The target is coenzyme PQQ synthesis protein D from Lachnospiraceae: MRIKNGFFMREVAGKYVVVPVGAQTNEFKGMIQMNQTGAFLWKALERNLTEDALTKMMLDQYEMTEEQAKNDVHTFVTRLLEAGILEA

The starting nanobody, numbered sequentially along its chain, is: EVKLVESGGGLVQPGGSLRLSCAASGFIFSLFAMAWYRQTPGKQRDLVADISTGGITPYGDSVKGRFTISRDNTKNTVYLQMNSLKPEDTAVYYCTATIDTRGSVGLYFQSWGQGTQVTVSS

Structure prediction before any mutation:
């Protein structure tokens, strides 16, 4: 799974905002905002990774249970797939 | 990808009615909160009506009692029934689809369509 081409993330006022670039500039009519943990996962998904790999990265970075990390990663990935932003 | 297409706008007399439709595709419709916003030139977009997946349906103060939002999850469509229209309702009306995940991993996603013009004029 990886983020589709044409999105660029930047930090604005303590939030992480995604803007369309390149191929998405005229096609994407929307807004994406994330907290720091969401941005961590977003940046990781700029390359092709599995949910298991993302879960391990969350456990290495944050103090949380394996169950919490698995659920958070699954929810994040599922929502981005449903929004058409993430490709399998 | 999320695609929203508004329709049903037009020119109508004061006191008249219109029904706006928003056809949605490219996402699991039942998982998104849907809303209508409107914008007049030189002003920011105002919330007209919101219909969540299972929550309360807030309306803007100026449209309460006159407008009704509804959704049909089998047709992936949101409707806005507008009655007793006034000249101040003249605006471009936008349909929006929103996900807002709250928790340790926060994600806010919103998408909108091109809009449909509603003009209320005698």
């Amino acid at each position: 799974m990886r983020i589709k081409n044409g999105f660029f993330m930047r930090e604005v006022a303590g939030k992480y905002v995604v803007v369309p670039v390149g191929a998405q500039t005229n096609e994407f009519k929307g807004m994406i905002q994330m907290n720091q943990t969401g941005a961590f996962l977003w940046k990781a998904l700029e390359r092709n990774l599995t949910e298991d790999a993302l879960t391990k990265m969350m456990l290495d970075q944050y103090e949380m249970t394996e169950e919490q990390a698995k659920n958070d990663v699954h929810t994040f990935v599922t929502r981005l797939l449903e929004a058409g932003i993430l490709e399998a | 990808e999320v695609k929203l297409v508004e329709s049903g706008g037009g020119l109508v007399q004061p006191g008249g009615s219109l029904r706006l439709s928003c056809a949605a595709s490219g996402f699991i419709f039942s998982l998104f909160a849907m809303a209508w916003y409107r914008q007049t030139p030189g002003k920011q977009r105002d919330l007209v009506a919101d219909i969540s997946t299972g929550g309360i349906t807030p309306y803007g103060d100026s449209v309460k009692g006159r407008f009704t939002i509804s959704r049909d999850n089998t047709k992936n469509t949101v409707y806005l029934q507008m009655n007793s229209l006034k000249p101040e309702d003249t605006a471009v009306y936008y349909c929006t689809a929103t996900i807002d995940t709250r928790g340790s991993v926060g994600l806010y996603f919103q998408s909108w369509g091109q809009g449909t013009q509603v003009t209320v004029s005698s």

All structures and binding outcomes here are computed predictions, not measurements.

Compared with the starting sequence, our first working design, the Y108→F/Q110→L mutant ranks far lower for predicted binding. The original CDR3 residues pair their backbones with target strand residues Q33 and M31, respectively. The mutant cannot be placed reliably on the target. Backbone bonds need no particular side chain, so the contacts do not explain the loss.

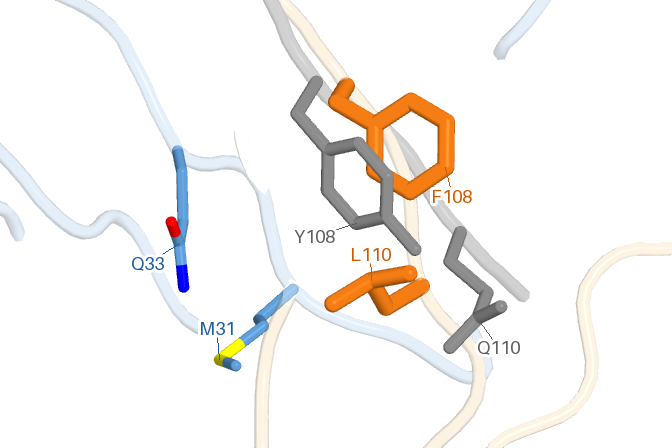
Y108→F/Q110→L is shown beside target M31 and Q33, with old side chains in gray, new ones in orange and target residues in blue. Dashes in these pictures mark polar contacts in a single prediction; some don't hold up in repeat predictions, and the text doesn't count them.

If L107→V/F109→V is made, the working design remains the better predicted binder. In CDR3, L107 rests against target M34, F76 and L80, and F109 against target F28, I32, A83 and I85. Valines are probably too short to fill this hydrophobic surface, though the mutant's placement is uncertain.

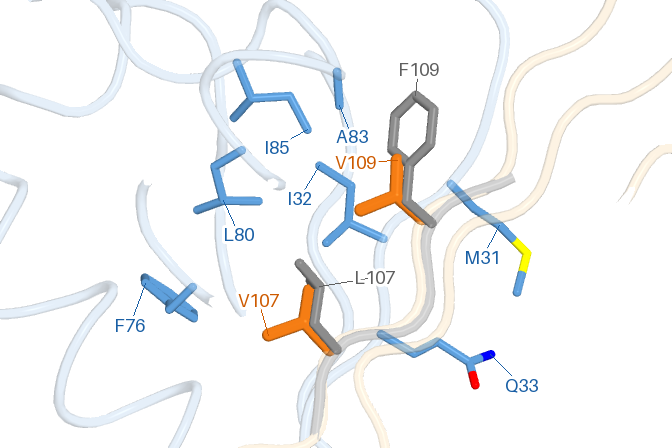
L107→V/F109→V is shown with target I32, F76, L80, A83 and I85.

The G106→E mutant is predicted to outperform the working design. This CDR3 position keeps its backbone hydrogen bonds to target N35, and the new side chain also lies against that loop residue. The added packing, perhaps with a less flexible backbone, appears to outweigh a lost hydrogen bond between binder S104 and target D72. G106→E is carried forward.

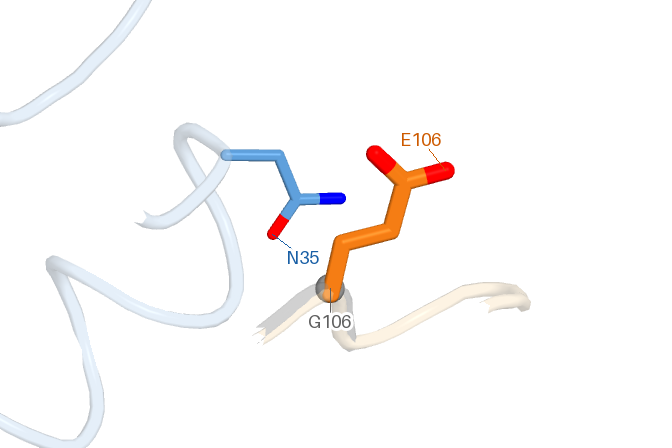
G106→E is shown beside target N35.

As a result of F32→N, much predicted affinity is lost. In the working design, this CDR1 ring leans on target helix residue E82. The mutant has no dependable bound model, suggesting that a small polar amide cannot replace the ring's packing.

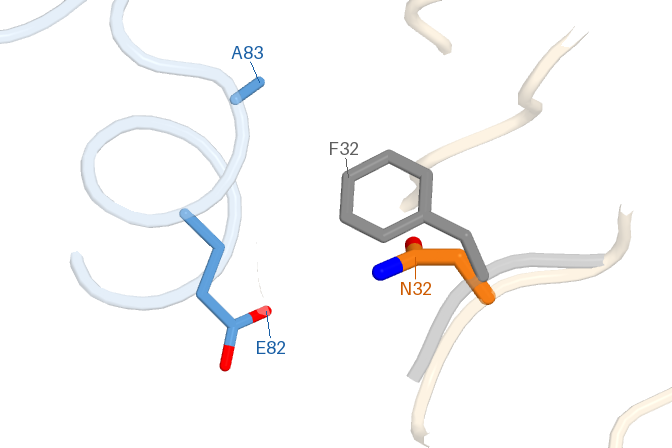
F32→N is overlaid on the earlier design's pose, near target E82 and A83.

Modelled against the target, V105→H/S111→Q shows a large loss in affinity. In CDR3, V105 nestles among target T37, L41, D72 and F76, while S111 hydrogen-bonds to the backbone of target K29. Histidine may be too large and polar for the valine's site, but the mutant's geometry is uncertain and either substitution could be responsible.

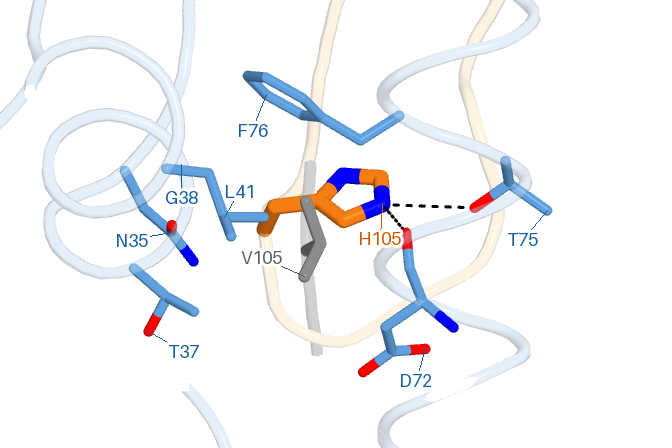
V105→H is shown among target T37, L41, D72 and F76.

Set against the working design, I99→N/E106→N ranks far lower for predicted binding. Binder I99, in CDR3, lies along target R79, and binder E106 contacts target N35. No reliable complex emerges. Losing a hydrophobic partner for the arginine's aliphatic stem is one plausible cause, although the two effects cannot be separated.

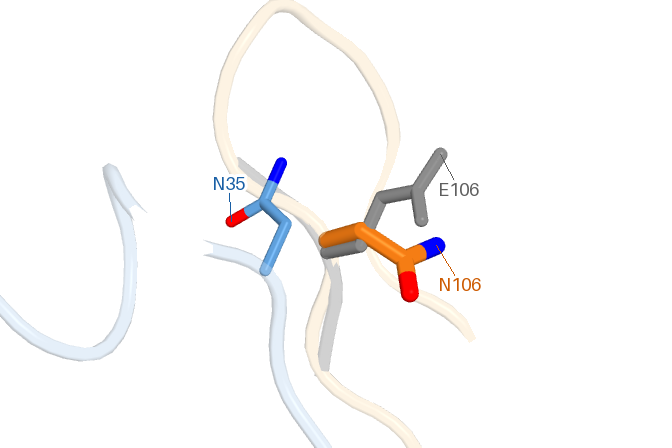
E106→N is shown beside target N35.

If S104→G is introduced, the working design is expected to be by far the better binder. This CDR3 serine bonds to target N35 only through its backbone, which glycine could also do, yet the mutant finds no convincing placement. Glycine's extra freedom may unsettle the loop.

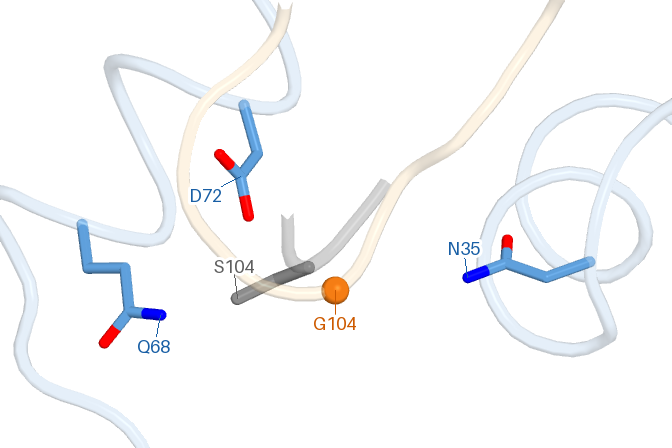
S104→G is shown with target N35, Q68 and D72.

The pair F32→H/T101→E is predicted to underperform the working design by a wide margin. Binder F32 rests on target E82, whereas T101 in CDR3 only grazes target T75 and R79. The new contacts cannot be assigned. The result echoes F32→N, another polar replacement for that ring, but the glutamate may contribute too.

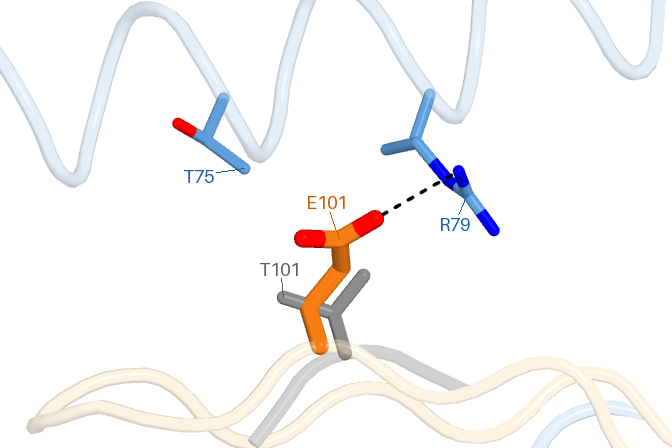
T101→E is shown near target T75 and R79.

With F27→P/Y108→D, predicted affinity falls sharply. F27 in CDR1 only brushes target E82, while binder Y108 covers target M31 and pairs with the backbone of target Q33. The mutant's binding mode is unresolved. Proline could distort CDR1, and aspartate is generally a poor strand former and a poor neighbor for methionine.

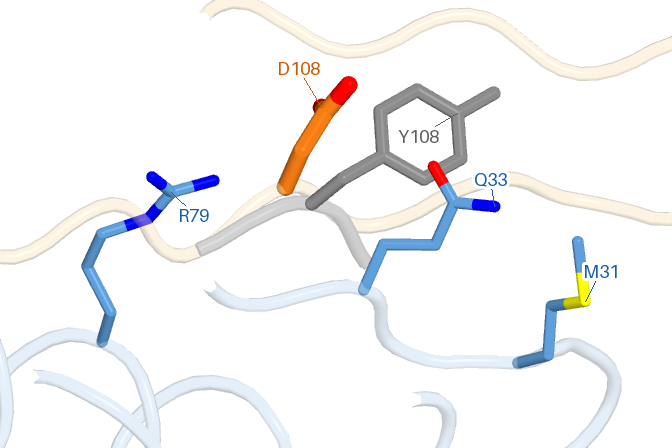
Y108→D is shown with target M31, Q33 and R79.

Modelled against the target, S111→R shows essentially no change in affinity. The CDR3 arginine keeps the serine's hydrogen bond to the backbone of target K29, adds one to that of target E27 and lies against target F28. Elsewhere, binder F32 and S104 gain contacts with target A83 and D72, respectively, while binder V2 leaves target A83. More contacts need not mean tighter predicted binding, and S111 stays.

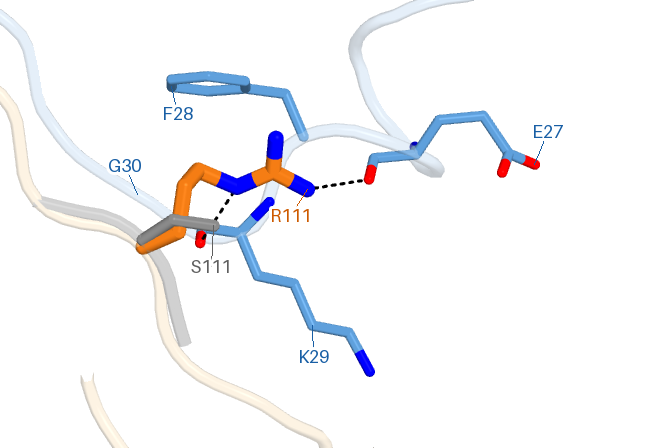
S111→R is shown beside target E27, F28, K29 and G30.

Relative to the working design, L31→P/I99→P ranks far lower for predicted binding. L31 in CDR1 makes only glancing contact with target E82, and binder I99 rests on target R79. The mutant yields no trustworthy complex. Proline removes a backbone hydrogen-bond donor and restricts the chain, so either loop may lose its shape.

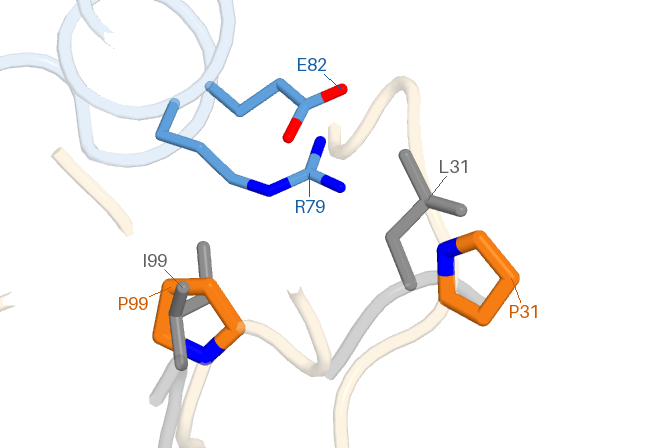
L31→P/I99→P is overlaid on the earlier design's pose, near target R79 and E82.

If L31→S/Y108→I is made, the mutant is expected to roughly match the working design. Binder S31 hydrogen-bonds to target E82, which leucine scarcely reached, and binder I28 pairs with that residue's backbone. Binder F27 and F32 replace V2 against target A83. Meanwhile, binder I108 keeps the backbone bond to target Q33 but loses the tyrosine's packing against target M31. Gains and losses may cancel, and the pair is not adopted.

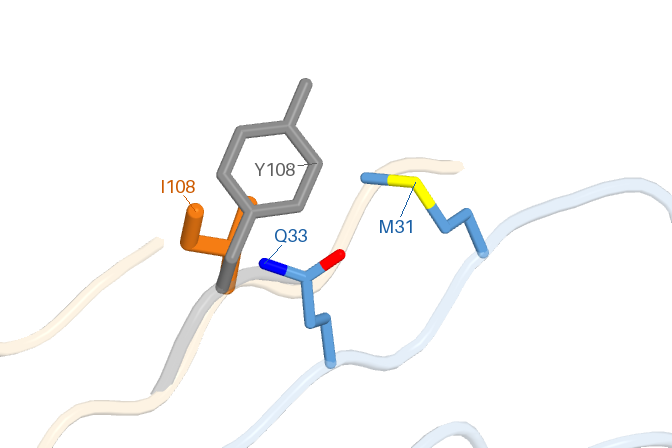
Y108→I is shown beside target M31 and Q33.

The L107→W mutant is predicted to fall far short of the working design. Here the binder's leucine sits against target F76 and L80, whereas tryptophan contacts target M34 and R79 instead. The indole seems too bulky for the same seat. Together with the earlier valine mutant, this suggests that fit matters as well as hydrophobicity.

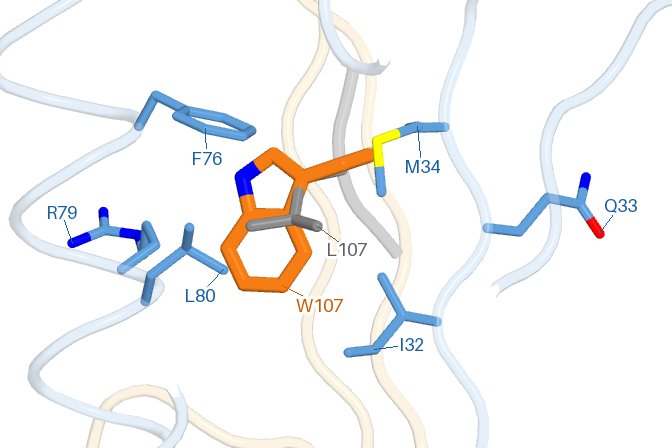
L107→W is shown among target M34, F76, R79 and L80.

As a result of T101→L/S104→R, predicted affinity is gained. Binder L101 settles against target helix residue T75, which threonine only skimmed. Binder R104 keeps the backbone bond to target N35 and adds one to target T37, while its side chain lies along target Q68 and D72 and forms a salt bridge with the latter. Longer reach and complementary charge probably help, though neither substitution is tested alone. Both are carried forward.

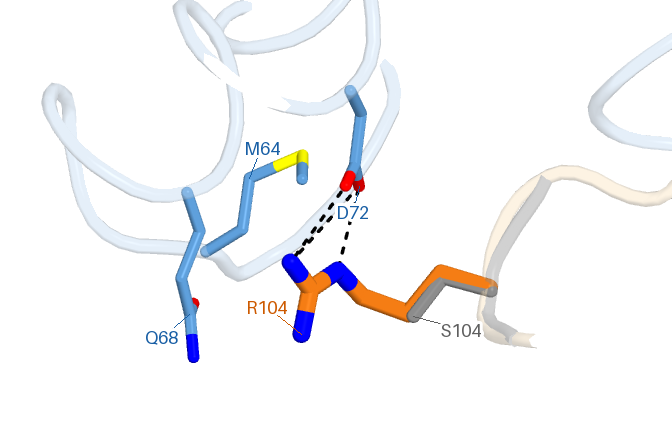
S104→R is shown with target M64, Q68 and D72.

Modelled against the target, L31→S/D100→S shows a gain in affinity. Where binder L31 offered only packing, serine again adds a hydrogen bond to target E82. In CDR3, D100 had no persistent contact, but S100 makes a backbone hydrogen bond to target R79. Binder I28 and I99 gain contacts with target E82, and binder F27 replaces V2 against target A83. Since L31→S gave no net benefit alongside Y108→I, its partner substitution appears to matter. Both serines join the working design.

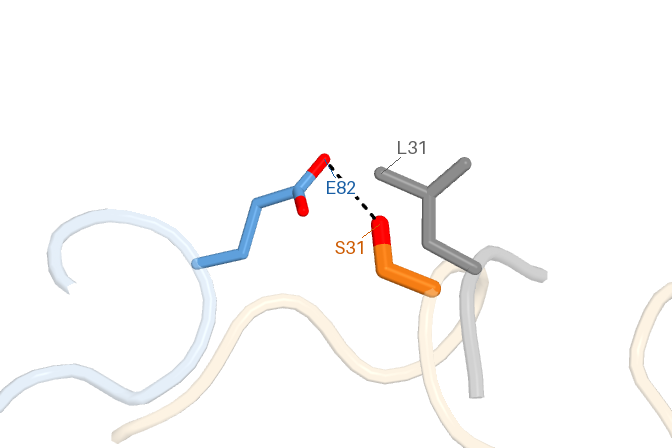
L31→S is shown beside target E82.

Compared with the working design, F27→E/Q110→H ranks lower for predicted binding. Binder H110 preserves the backbone pairing with target M31, but the new glutamate gives up the phenylalanine's contact with target A83. Binder F32 also leaves that alanine, and binder I28 and S100 lose their backbone bonds to the target helix. This points to position 27, where a negative charge may be unwelcome near target E82, without clearing the histidine.

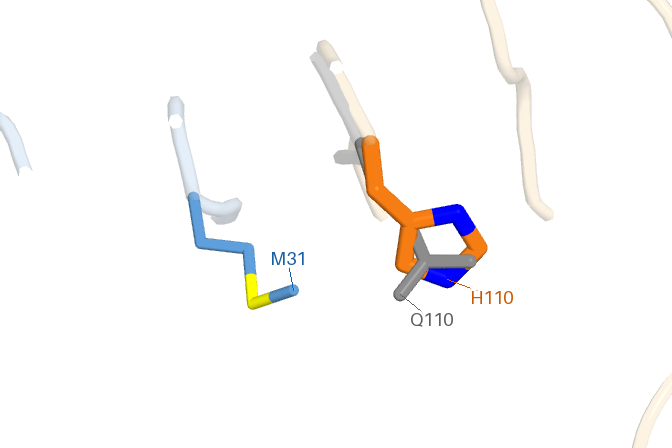
Q110→H is shown beside target M31.

If F32→R/R104→N is introduced, the working design remains much the better predicted binder. Binder R32 hardly reaches target A83, where the ring had rested. Binder N104 still bonds to target N35, but loses target T37 and Q68 and trades the salt bridge with target D72 for a hydrogen bond. Binder S31, S100 and S111 also lose hydrogen bonds, and a new contact between binder I99 and target A83 apparently cannot compensate.

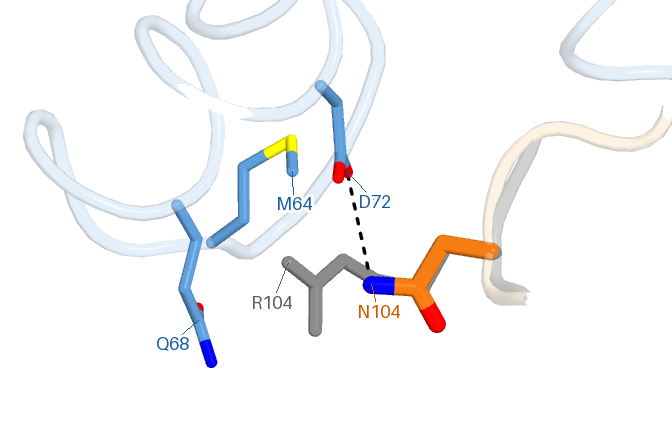
R104→N is shown with target M64, Q68 and D72.

The best design overall carries L31→S/D100→S/T101→L/S104→R/G106→E, has a confidently modelled interface and ranks far above the start for predicted binding: EVKLVESGGGLVQPGGSLRLSCAASGFIFSSFAMAWYRQTPGKQRDLVADISTGGITPYGDSVKGRFTISRDNTKNTVYLQMNSLKPEDTAVYYCTATISLRGRVELYFQSWGQGTQVTVSS

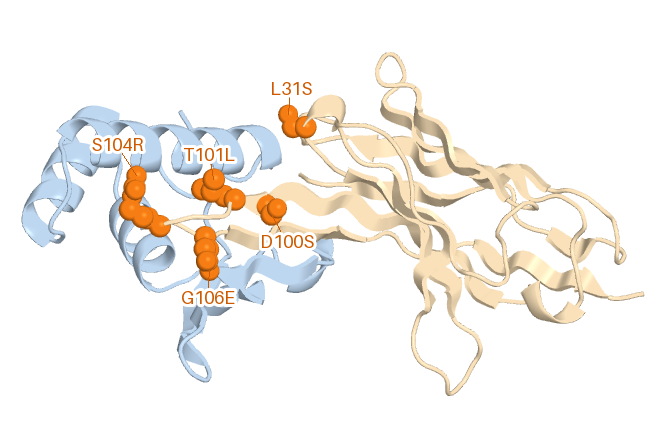
The whole final complex is shown with the target in pale blue, the binder in pale orange and side chains that differ from the start as orange spheres.

The predictions favor a binder that runs alongside the target's strand, with E106, Y108, Q110 and framework W112 pairing their backbones with target N35, Q33, M31 and K29. Between them, they favor well-fitted hydrophobic side chains: valine at 105, leucine at 107 and phenylalanine at 109. Glutamate is preferred to glycine at binder position 106.

Along the target helix, the favored combination has binder R104 opposite target D72, aliphatic side chains at binder positions 99 and 101, and serine at 100. In CDR1, it has S31 bonding to target E82, with F27 and F32 against target A83.

The predictions argue most directly against glycine at binder position 104, tryptophan at 107 and asparagine at 32. Less certainly, because the substitutions come in pairs, they disfavor prolines in the contacting loops, shorter side chains at 107 and 109, and polar or charged replacements for the binder's hydrophobic contacts at 27, 99, 105 and 108.